The target is an MCM3-like winged helix domain-containing protein.

Target sequence (residues cited without a prefix): MDAPVPPSQDGQTDGQTEVSADRLKEFKSSLLEVFRSAHAQSVGMNSLMESVNKDRDAPFTLTEVRAALARMQDDNQIMVADDIIFLI

Starting antibody Fv (H: for heavy and L: for light, each numbered sequentially): VH: QVQLVQSGAEVKKPGASVKVSCKASGYTFTDGLISWVRQAPGQGIEWMGWILPKSGRTNYAQKVQGRVTMTTDRSTSTAYMDLRSLRSDDTAVYYCARNLVDVPPDATPEELEVVWGQGTTVTVSS VL: DVVMTQSPLSLPVTLGQPASISCRSSQSLLLSFGINALNWFQQRPGQSPRRLIYKASNRASGVPDRFSGSGSGTDFTLKISRVEAEDVGFYYCMQELGLTRTFGGGTKVEIK

Predicted starting complex, target first:
């Protein structure tokens, strides 16, 4: 029996959810590829935005990316300082 | 070329302080994290801490926590390490090193290499 | 504090033979996304250190392919497939877990 899929809500947030669960998963996969290709354990915000949005049909907005990073920082996966993203 | 040039050798008595400088050139200073390490005669390498030049945020090794202050001057692209209450076992060669932390996505491995200063000998003796 | 333990402390090798250096950490060095925060450095006498390996297994720029790194979590290895005369010096592992850094005690590689 298939459960109904809730309607997605693109671009609408209440501040804590400015990125959907599906977009968060997609962003995490893109971020993984950035860190796998980088020589360092950190990347800058501008470089990150360019890398995750390269050749993407639905580019991540800055709002989505900041929300995703905030969520990941709350989960102790990264640290953001000086607009630099560090793996922790 | 990326270069880190450190201040000259220092001789100090126990209880004094030393401030070592590390002048950076050849890259955007705020793109690189500056680490400080030291190596006592005949010993291995000991990490002392790092500083992010933009905000001045630091992280110090526990062994020197409370005795070290790391700072930067962005207008001169210079990092400083100030070690207080010196003891004889602080005798070492002190190095600064730069790791790029804010890089473009197409940076080459050569551009991302760790760059080391030439070292500063600090001798602490009575 | 993360403790890094290297073995052996002294490694005499014959030219052209393999060499292997072990590094163990007191804590897992596995970061988010399964990336190991482990570096290997070479230091020749009187010189600043040079990074050989980052993220446990990636060669840094200009490092010959006779150098390789392996391992994950707490147990890591640096291998030199065929030791050359210029490989003499000290080798250090270094952890970067949690934005702290700790070096191992070092391994002296020398030609016997």
């Amino acid at each position: 029996m298939d459960a109904p899929v809730p309607p997605s809500q693109d671009g609408q947030t209440d501040g804590q959810t400015e990125v959907s669960a599906d977009r968060l998963k997609e962003f995490k996969s893109s971020l993984l590829e950035v860190f796998r290709s980088a020589h360092a354990q950190s990347v800058g915000m501008n470089s990150l935005m360019e890398s995750v949005n390269k050749d993407r049909d639905a580019p991540f907005t800055l709002t989505e990316v900041r929300a995703a990073l905030a969520r990941m920082q709350d989960d102790n996966q990264i640290m953001v300082a000086d607009d630099i993203i560090f793996l922790i | 070329q990326v270069q880190l040039v450190q201040s000259g050798a220092e001789v100090k008595k126990p209880g004094a302080s030393v401030k070592v400088s590390c002048k950076a050139s050849g890259y955007t200073f705020t793109d690189g994290l500056i680490s400080w390490v030291r190596q006592a005669p005949g010993q291995g390498i000991e990490w002392m801490g790092w500083i992010l030049p933009k905000s001045g945020r630091t992280n110090y090794a526990q062994k020197v926590q409370g005795r070290v202050t790391m700072t930067t001057d962005r207008s001169t692209s210079t990092a400083y390490m100030d070690l207080r209450s010196l003891r004889s076992d602080d005798t070492a060669v002190y190095y600064c090193a730069r790791n790029l932390v804010d890089v473009p996505p197409d940076a080459t491995p050569e551009e991302l290499e760790v760059v080391w200063g030439q070292g500063t000998t600090v001798t602490v003796s009575s | 504090d993360v403790v890094m333990t290297q073995s052996p402390l002294s490694l005499p090798v014959t030219l052209g033979q393999p060499a292997s250096i072990s590094c163990r950490s007191s804590q897992s060095l596995l970061l988010s996304f399964g990336i190991n925060a482990l570096n290997w450095f070479q230091q020749r006498p009187g010189q600043s250190p040079r990074r050989l390996i980052y993220k446990a297994s990636n060669r840094a720029s200009g490092v010959p392919d006779r150098f390789s790194g392996s391992g994950s979590g707490t147990d890591f290895t640096l291998k030199i497939s065929r030791v050359e005369a210029e490989d003499v010096g000290f080798y250090y592992c270094m952890q970067e877990l949690g934005l702290t850094r700790t070096f191992g005690g070092g391994t002296k590689v020398e030609i016997k």

All structures here are computed rather than measured, so read every effect on binding as a prediction.

## Variant 1

Problem: L:L31 in CDR-L1 rests against target residues Q41, L87 and I88. Does L:L31A weaken or strengthen the predicted association?

Solution: It strengthens it, and this variant becomes the parent sequence. Alanine keeps L87 and I88 but leaves Q41. The heavy chain loses some contact with D82, while H:L33 and H:W50 reach F86 and H:L52 moves to I84. The smaller side chain may let the antibody settle more favorably.

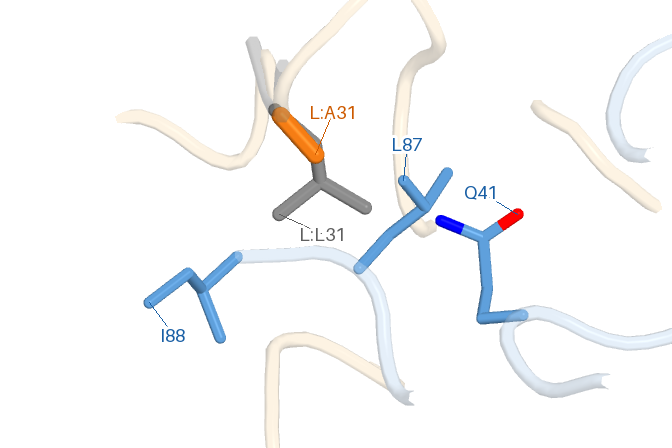
L:L31A near Q41, L87 and I88, with the old side chain gray, the new one orange and target residues blue. Each close-up shows one of several predicted models, with close polar atoms joined by dashes; a bond that most other predictions lack is treated as absent in the text.

## Variant 2

Problem: H:S55 in CDR-H2 hydrogen-bonds to D82. If built, would H:S55N be expected to beat the parent sequence at binding?

Solution: Probably not; they come out even, so serine stays. Asparagine only grazes D82 and D83, suggesting that the serine's bond is dispensable.

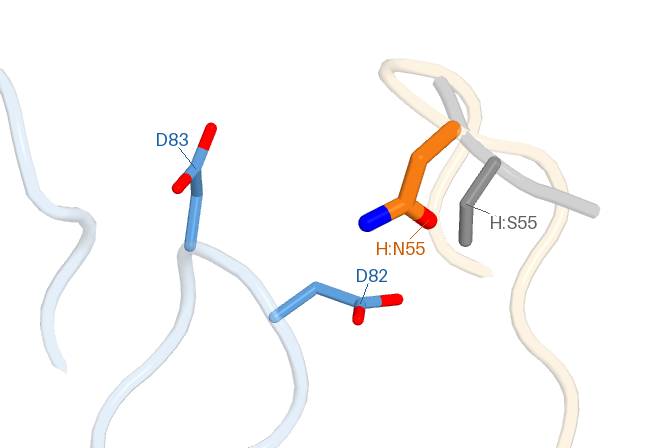
H:S55N beside target D82 and D83.

## Variant 3

Problem: H:L112 in CDR-H3 lies against H39. What does H:L112N do to the modeled strength of the complex?

Solution: Nothing notable, and leucine stays. Asparagine still meets H39, so this contact apparently does not require a hydrophobic side chain.

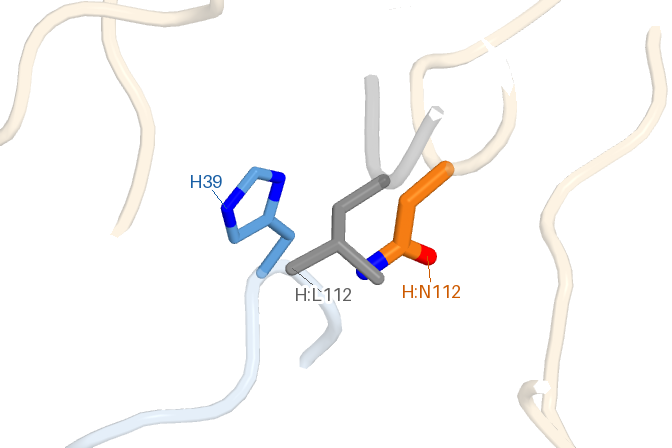
H:L112N beside target H39.

## Variant 4

Problem: L:G98 in CDR-L3 shares a backbone-to-backbone hydrogen bond with L87. Is L:G98A predicted to bind worse?

Solution: Yes, worse, so glycine stays. The bond disappears, alanine only brushes I88, and H:V101 loses its backbone bond to G44. The added methyl group probably hinders a close approach to the target strand.

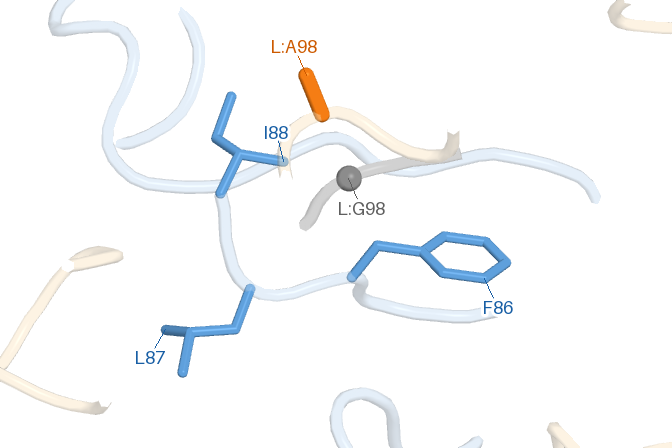
L:G98A near target F86, L87 and I88.

## Variant 5

Problem: H:D106 in CDR-H3 has no lasting target contact, while L:E96 in CDR-L3 touches Q41. What does H:D106G/L:E96A do to predicted affinity?

Solution: It raises it, and both substitutions enter the parent sequence. Glycine likewise makes no lasting contact, and alanine still touches Q41. Removing negative charge or freeing the loop might help, but the contacts offer no clear explanation, and neither substitution can be credited alone.

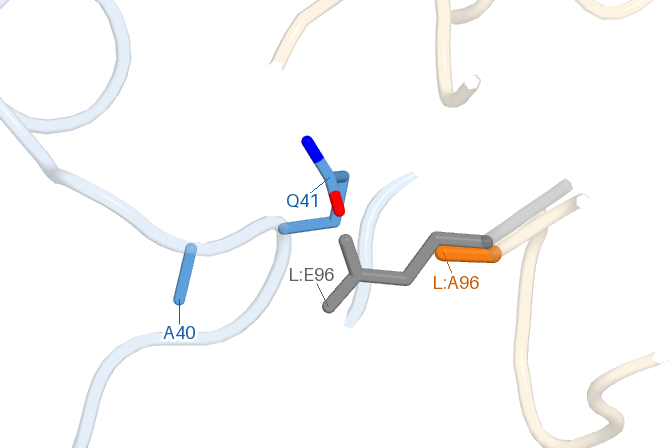
L:E96A beside target A40 and Q41.

## Variant 6

Problem: H:D102 in CDR-H3 touches G44 and hydrogen-bonds to the backbone of N46 and S47. Framework residue L:Y54 leans on H39 and hydrogen-bonds to it. Would H:D102Y/L:Y54R tighten or loosen the modeled grip?

Solution: It would loosen it greatly, and neither is kept. The antibody adopts a different pose, with H:Y102 against A70, Q73 and D74, and L:R54 in a salt bridge with D83. Aspartate plausibly suits the exposed backbone at the start of a helix, but either substitution could cause the loss.

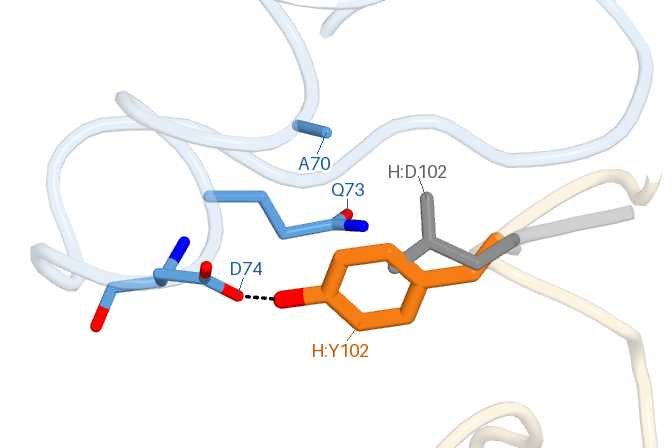
H:D102Y near target A70, Q73 and D74, with the old binder laid onto the new pose.

## Variant 7

Problem: L:Y54G removes the framework side chain that engages H39. Does it weaken or strengthen the predicted association?

Solution: It weakens it sharply, so tyrosine stays. Glycine loses H39 and scarcely reaches Q41, suggesting that tyrosine anchors this target loop.

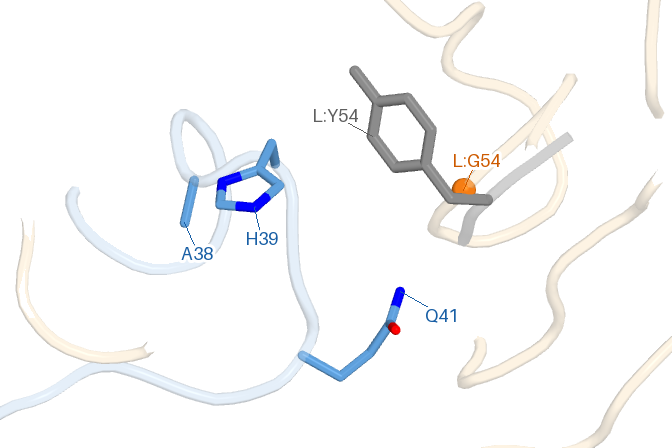
L:Y54G near target A38, H39 and Q41.

## Variant 8

Problem: L:K55 in CDR-L2 hydrogen-bonds to the backbone of F35, R36 and A38. If built, would L:K55S be expected to outbind the parent sequence?

Solution: Most likely, yes, and it is carried forward. Serine bonds to Q41 instead, while H:V101 gains contact with S42 and V43, and H:V103 with A38. A short polar side chain may let CDR-H3 fit more closely.

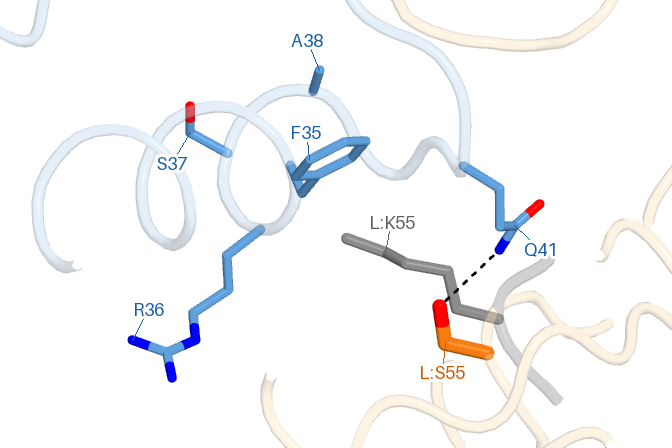
L:K55S near target F35, R36, A38 and Q41.

## Variant 9

Problem: L:L99 in CDR-L3 sits against M79 and F86. What does L:L99Y do to the computed strength of the complex?

Solution: Nothing notable, so leucine stays. Tyrosine keeps those contacts, reaches A81 and hydrogen-bonds to the V80 backbone. Leucine may already cover the useful hydrophobic surface.

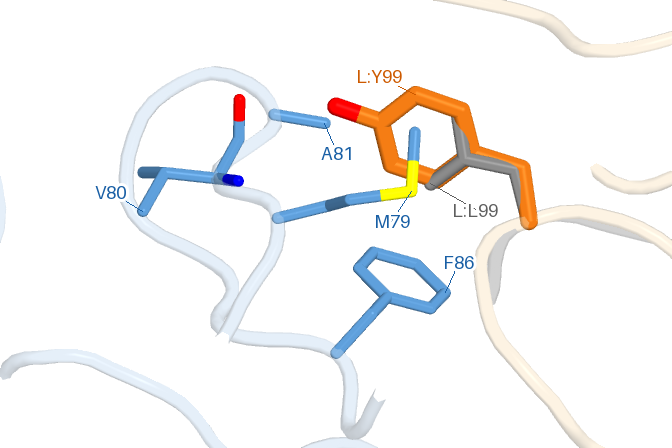
L:L99Y near target M79, V80, A81 and F86.

## Variant 10

Problem: H:L112 now touches A38 and H39, and L:Y54 still hydrogen-bonds to H39. Is H:L112Q/L:Y54F predicted to bind worse?

Solution: Yes, much worse, and both are dropped. Glutamine only skims H39, while phenylalanine lies against A38 and H39 without the hydrogen bond. Since H:L112N is tolerated, the missing hydroxyl is the likelier cause, although this pair does not isolate it.

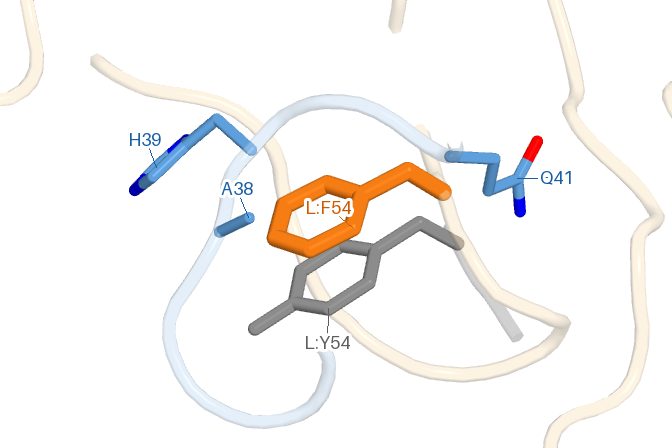
L:Y54F near target A38, H39 and Q41.

## Variant 11

Problem: L:F33 in CDR-L1 nestles among target K28, L31, L32, F35 and L87. What does L:F33V do to predicted affinity?

Solution: It lowers it steeply, so phenylalanine stays. Valine makes only glancing contacts and is probably too short to fill this largely hydrophobic site between helix and strand.

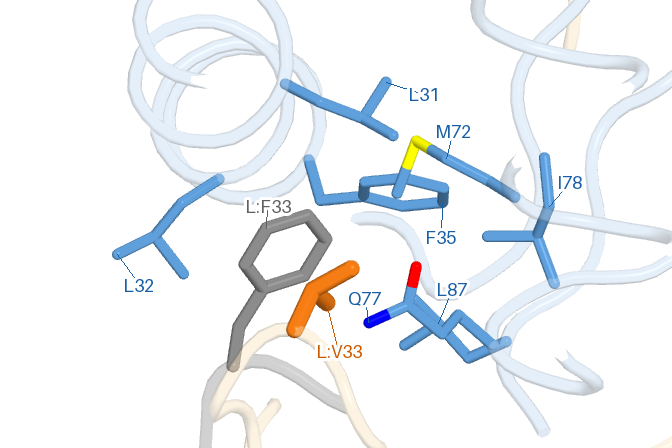
L:F33V among target L31, L32, F35, M72 and L87.

## Variant 12

Problem: H:L33 in CDR-H1 touches F86. Would H:L33Q tighten or loosen the modeled grip?

Solution: Likely neither, and leucine stays. Glutamine gives up F86 and hydrogen-bonds to S42, perhaps an even trade of nonpolar contact for polar.

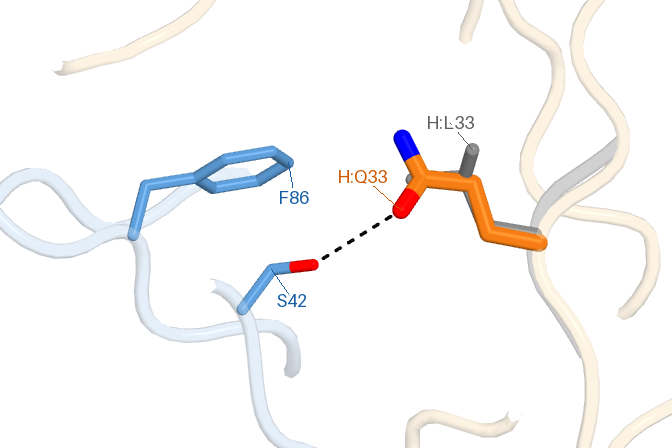
H:L33Q near target S42 and F86.

## Variant 13

Problem: H:L52 in CDR-H2 rests on I84. Does H:L52W weaken or strengthen the predicted association?

Solution: It does neither, so the parent sequence stands. Tryptophan spreads over D82, D83 and I84, but H:R57 loses A81 and H:V101 loses I84, which may cancel any gain.

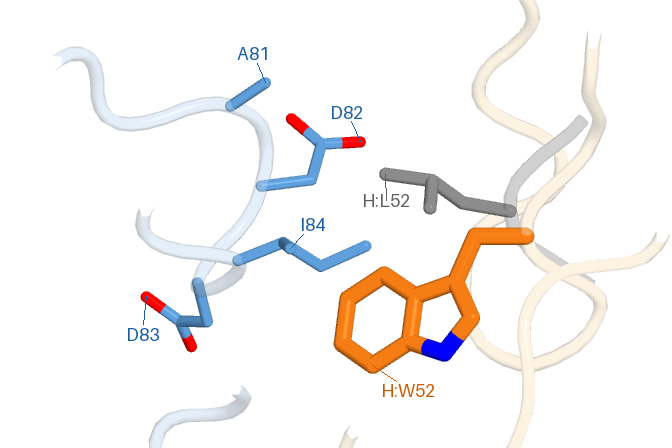
H:L52W near target A81, D82, D83 and I84.

## Variant 14

Problem: H:S55 still hydrogen-bonds to D82. If built, would H:S55D be expected to bind better than the parent sequence?

Solution: Probably not; they are about level, and serine stays. Aspartate puts a negative charge beside the acidic D82, but a new salt bridge between H:K54 and D83 may offset the repulsion.

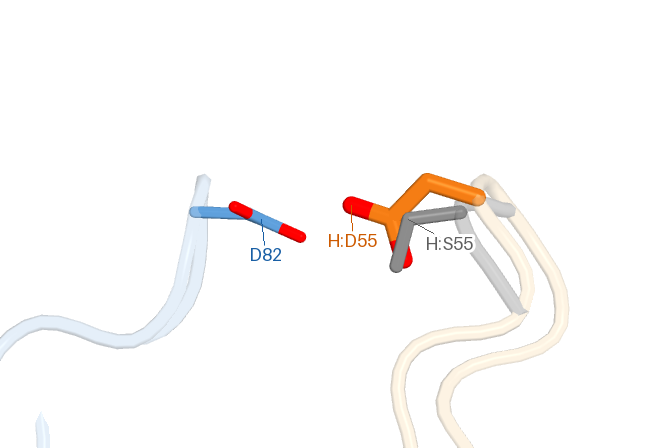
H:S55D beside target D82.

## Variant 15

Problem: L:Y54 offers H39 both a ring and a hydroxyl. What does L:Y54S do to the modeled strength of the complex?

Solution: It weakens it greatly, and tyrosine stays. Serine bonds to the H39 backbone, but the ring contact is gone and H:L112 also loses H39. A hydroxyl without tyrosine's reach and bulk seems insufficient.

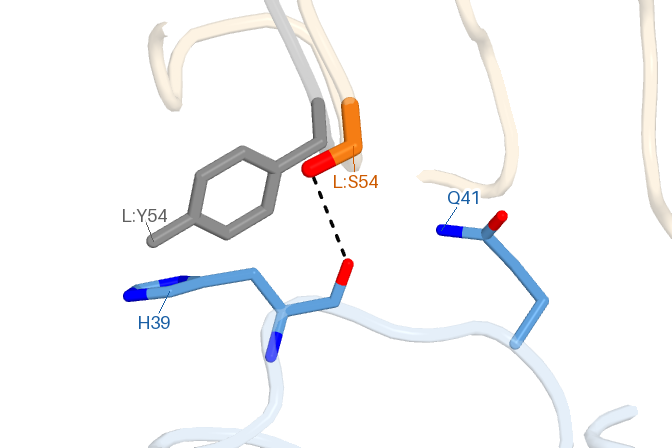
L:Y54S near target H39 and Q41.

## Variant 16

Problem: H:L33 touches F86, and L:G98 bonds to the L87 backbone. Is H:L33R/L:G98A predicted to bind worse?

Solution: Yes, far worse, and neither is kept. The antibody cannot be placed reliably on the target, so contacts cannot explain the result. L:G98A is unfavorable alone and probably contributes; arginine's share is unknown.

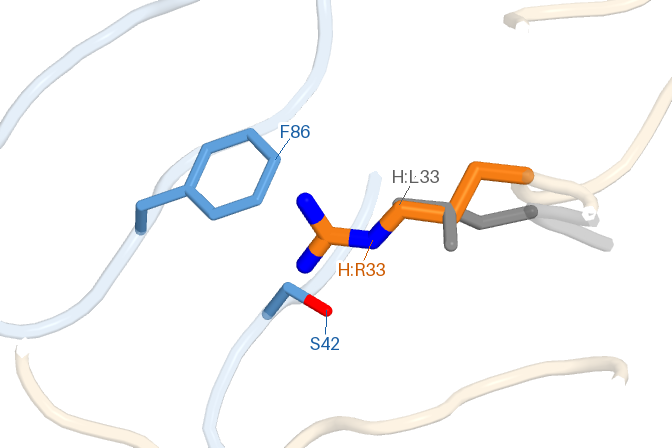
H:L33R near target S42 and F86, with the variant laid onto the earlier design's pose.

## Variant 17

Problem: L:S32 in CDR-L1 hydrogen-bonds to the backbone of Q77 and I88. What does L:S32D do to predicted affinity?

Solution: It lowers it substantially, so serine stays. Aspartate bonds to Q77 and keeps the main-chain link to I88, but serine's side-chain bonds to the target backbone vanish. A likely reason is that a carboxylate cannot replace a hydroxyl as a hydrogen-bond donor.

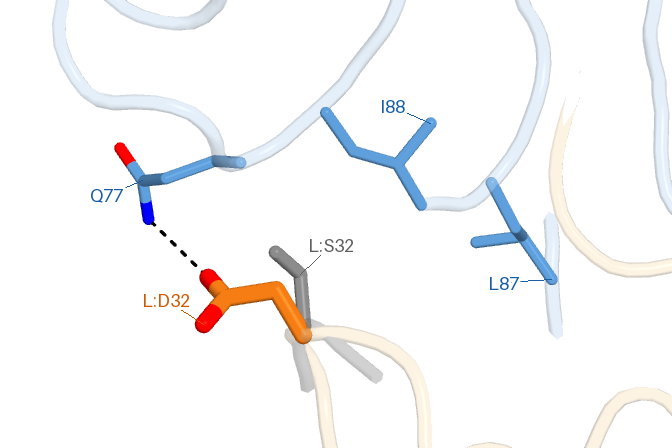
L:S32D near target Q77, L87 and I88.

## The final design

The best design combines L:L31A/L:K55S/L:E96A/H:D106G and is predicted to bind far better than the starting antibody, with a confidently modeled interface.

Final sequence: VH: QVQLVQSGAEVKKPGASVKVSCKASGYTFTDGLISWVRQAPGQGIEWMGWILPKSGRTNYAQKVQGRVTMTTDRSTSTAYMDLRSLRSDDTAVYYCARNLVDVPPGATPEELEVVWGQGTTVTVSS VL: DVVMTQSPLSLPVTLGQPASISCRSSQSLLASFGINALNWFQQRPGQSPRRLIYSASNRASGVPDRFSGSGSGTDFTLKISRVEAEDVGFYYCMQALGLTRTFGGGTKVEIK

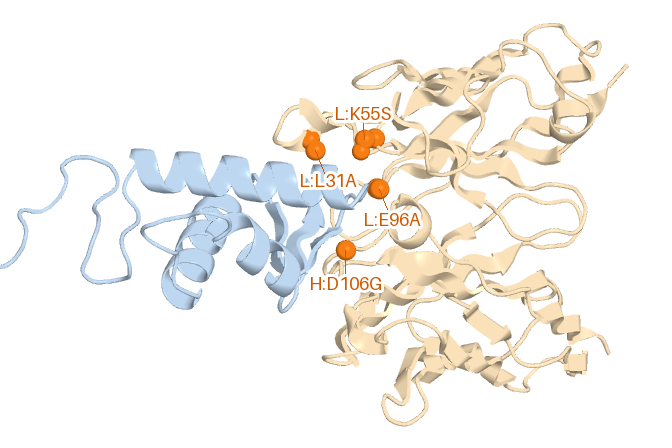
The final complex, with the target pale blue, the binder pale orange and side chains that differ from the start as orange spheres.

## What this target wants

The predictions favor a large hydrophobic ring at L:33 against target L31, L32, F35 and L87, and tyrosine at L:54 against H39. They also favor a small hydrogen-bond donor at L:32 and glycine at L:98, both engaging the target backbone. CDR-H3 contacts the stretch from S42 to S47, where H:D102 looks worth keeping, though it is never changed alone.

Smaller side chains are favored at L:31 and L:55, as is the pair H:D106G/L:E96A. The single substitutions tried at H:33, H:52, H:55, H:112 and L:99 leave predicted binding about level, even when they add contacts. The changes to avoid are shrinking L:F33 or L:Y54, adding a side chain at L:G98, and placing an acid at L:S32.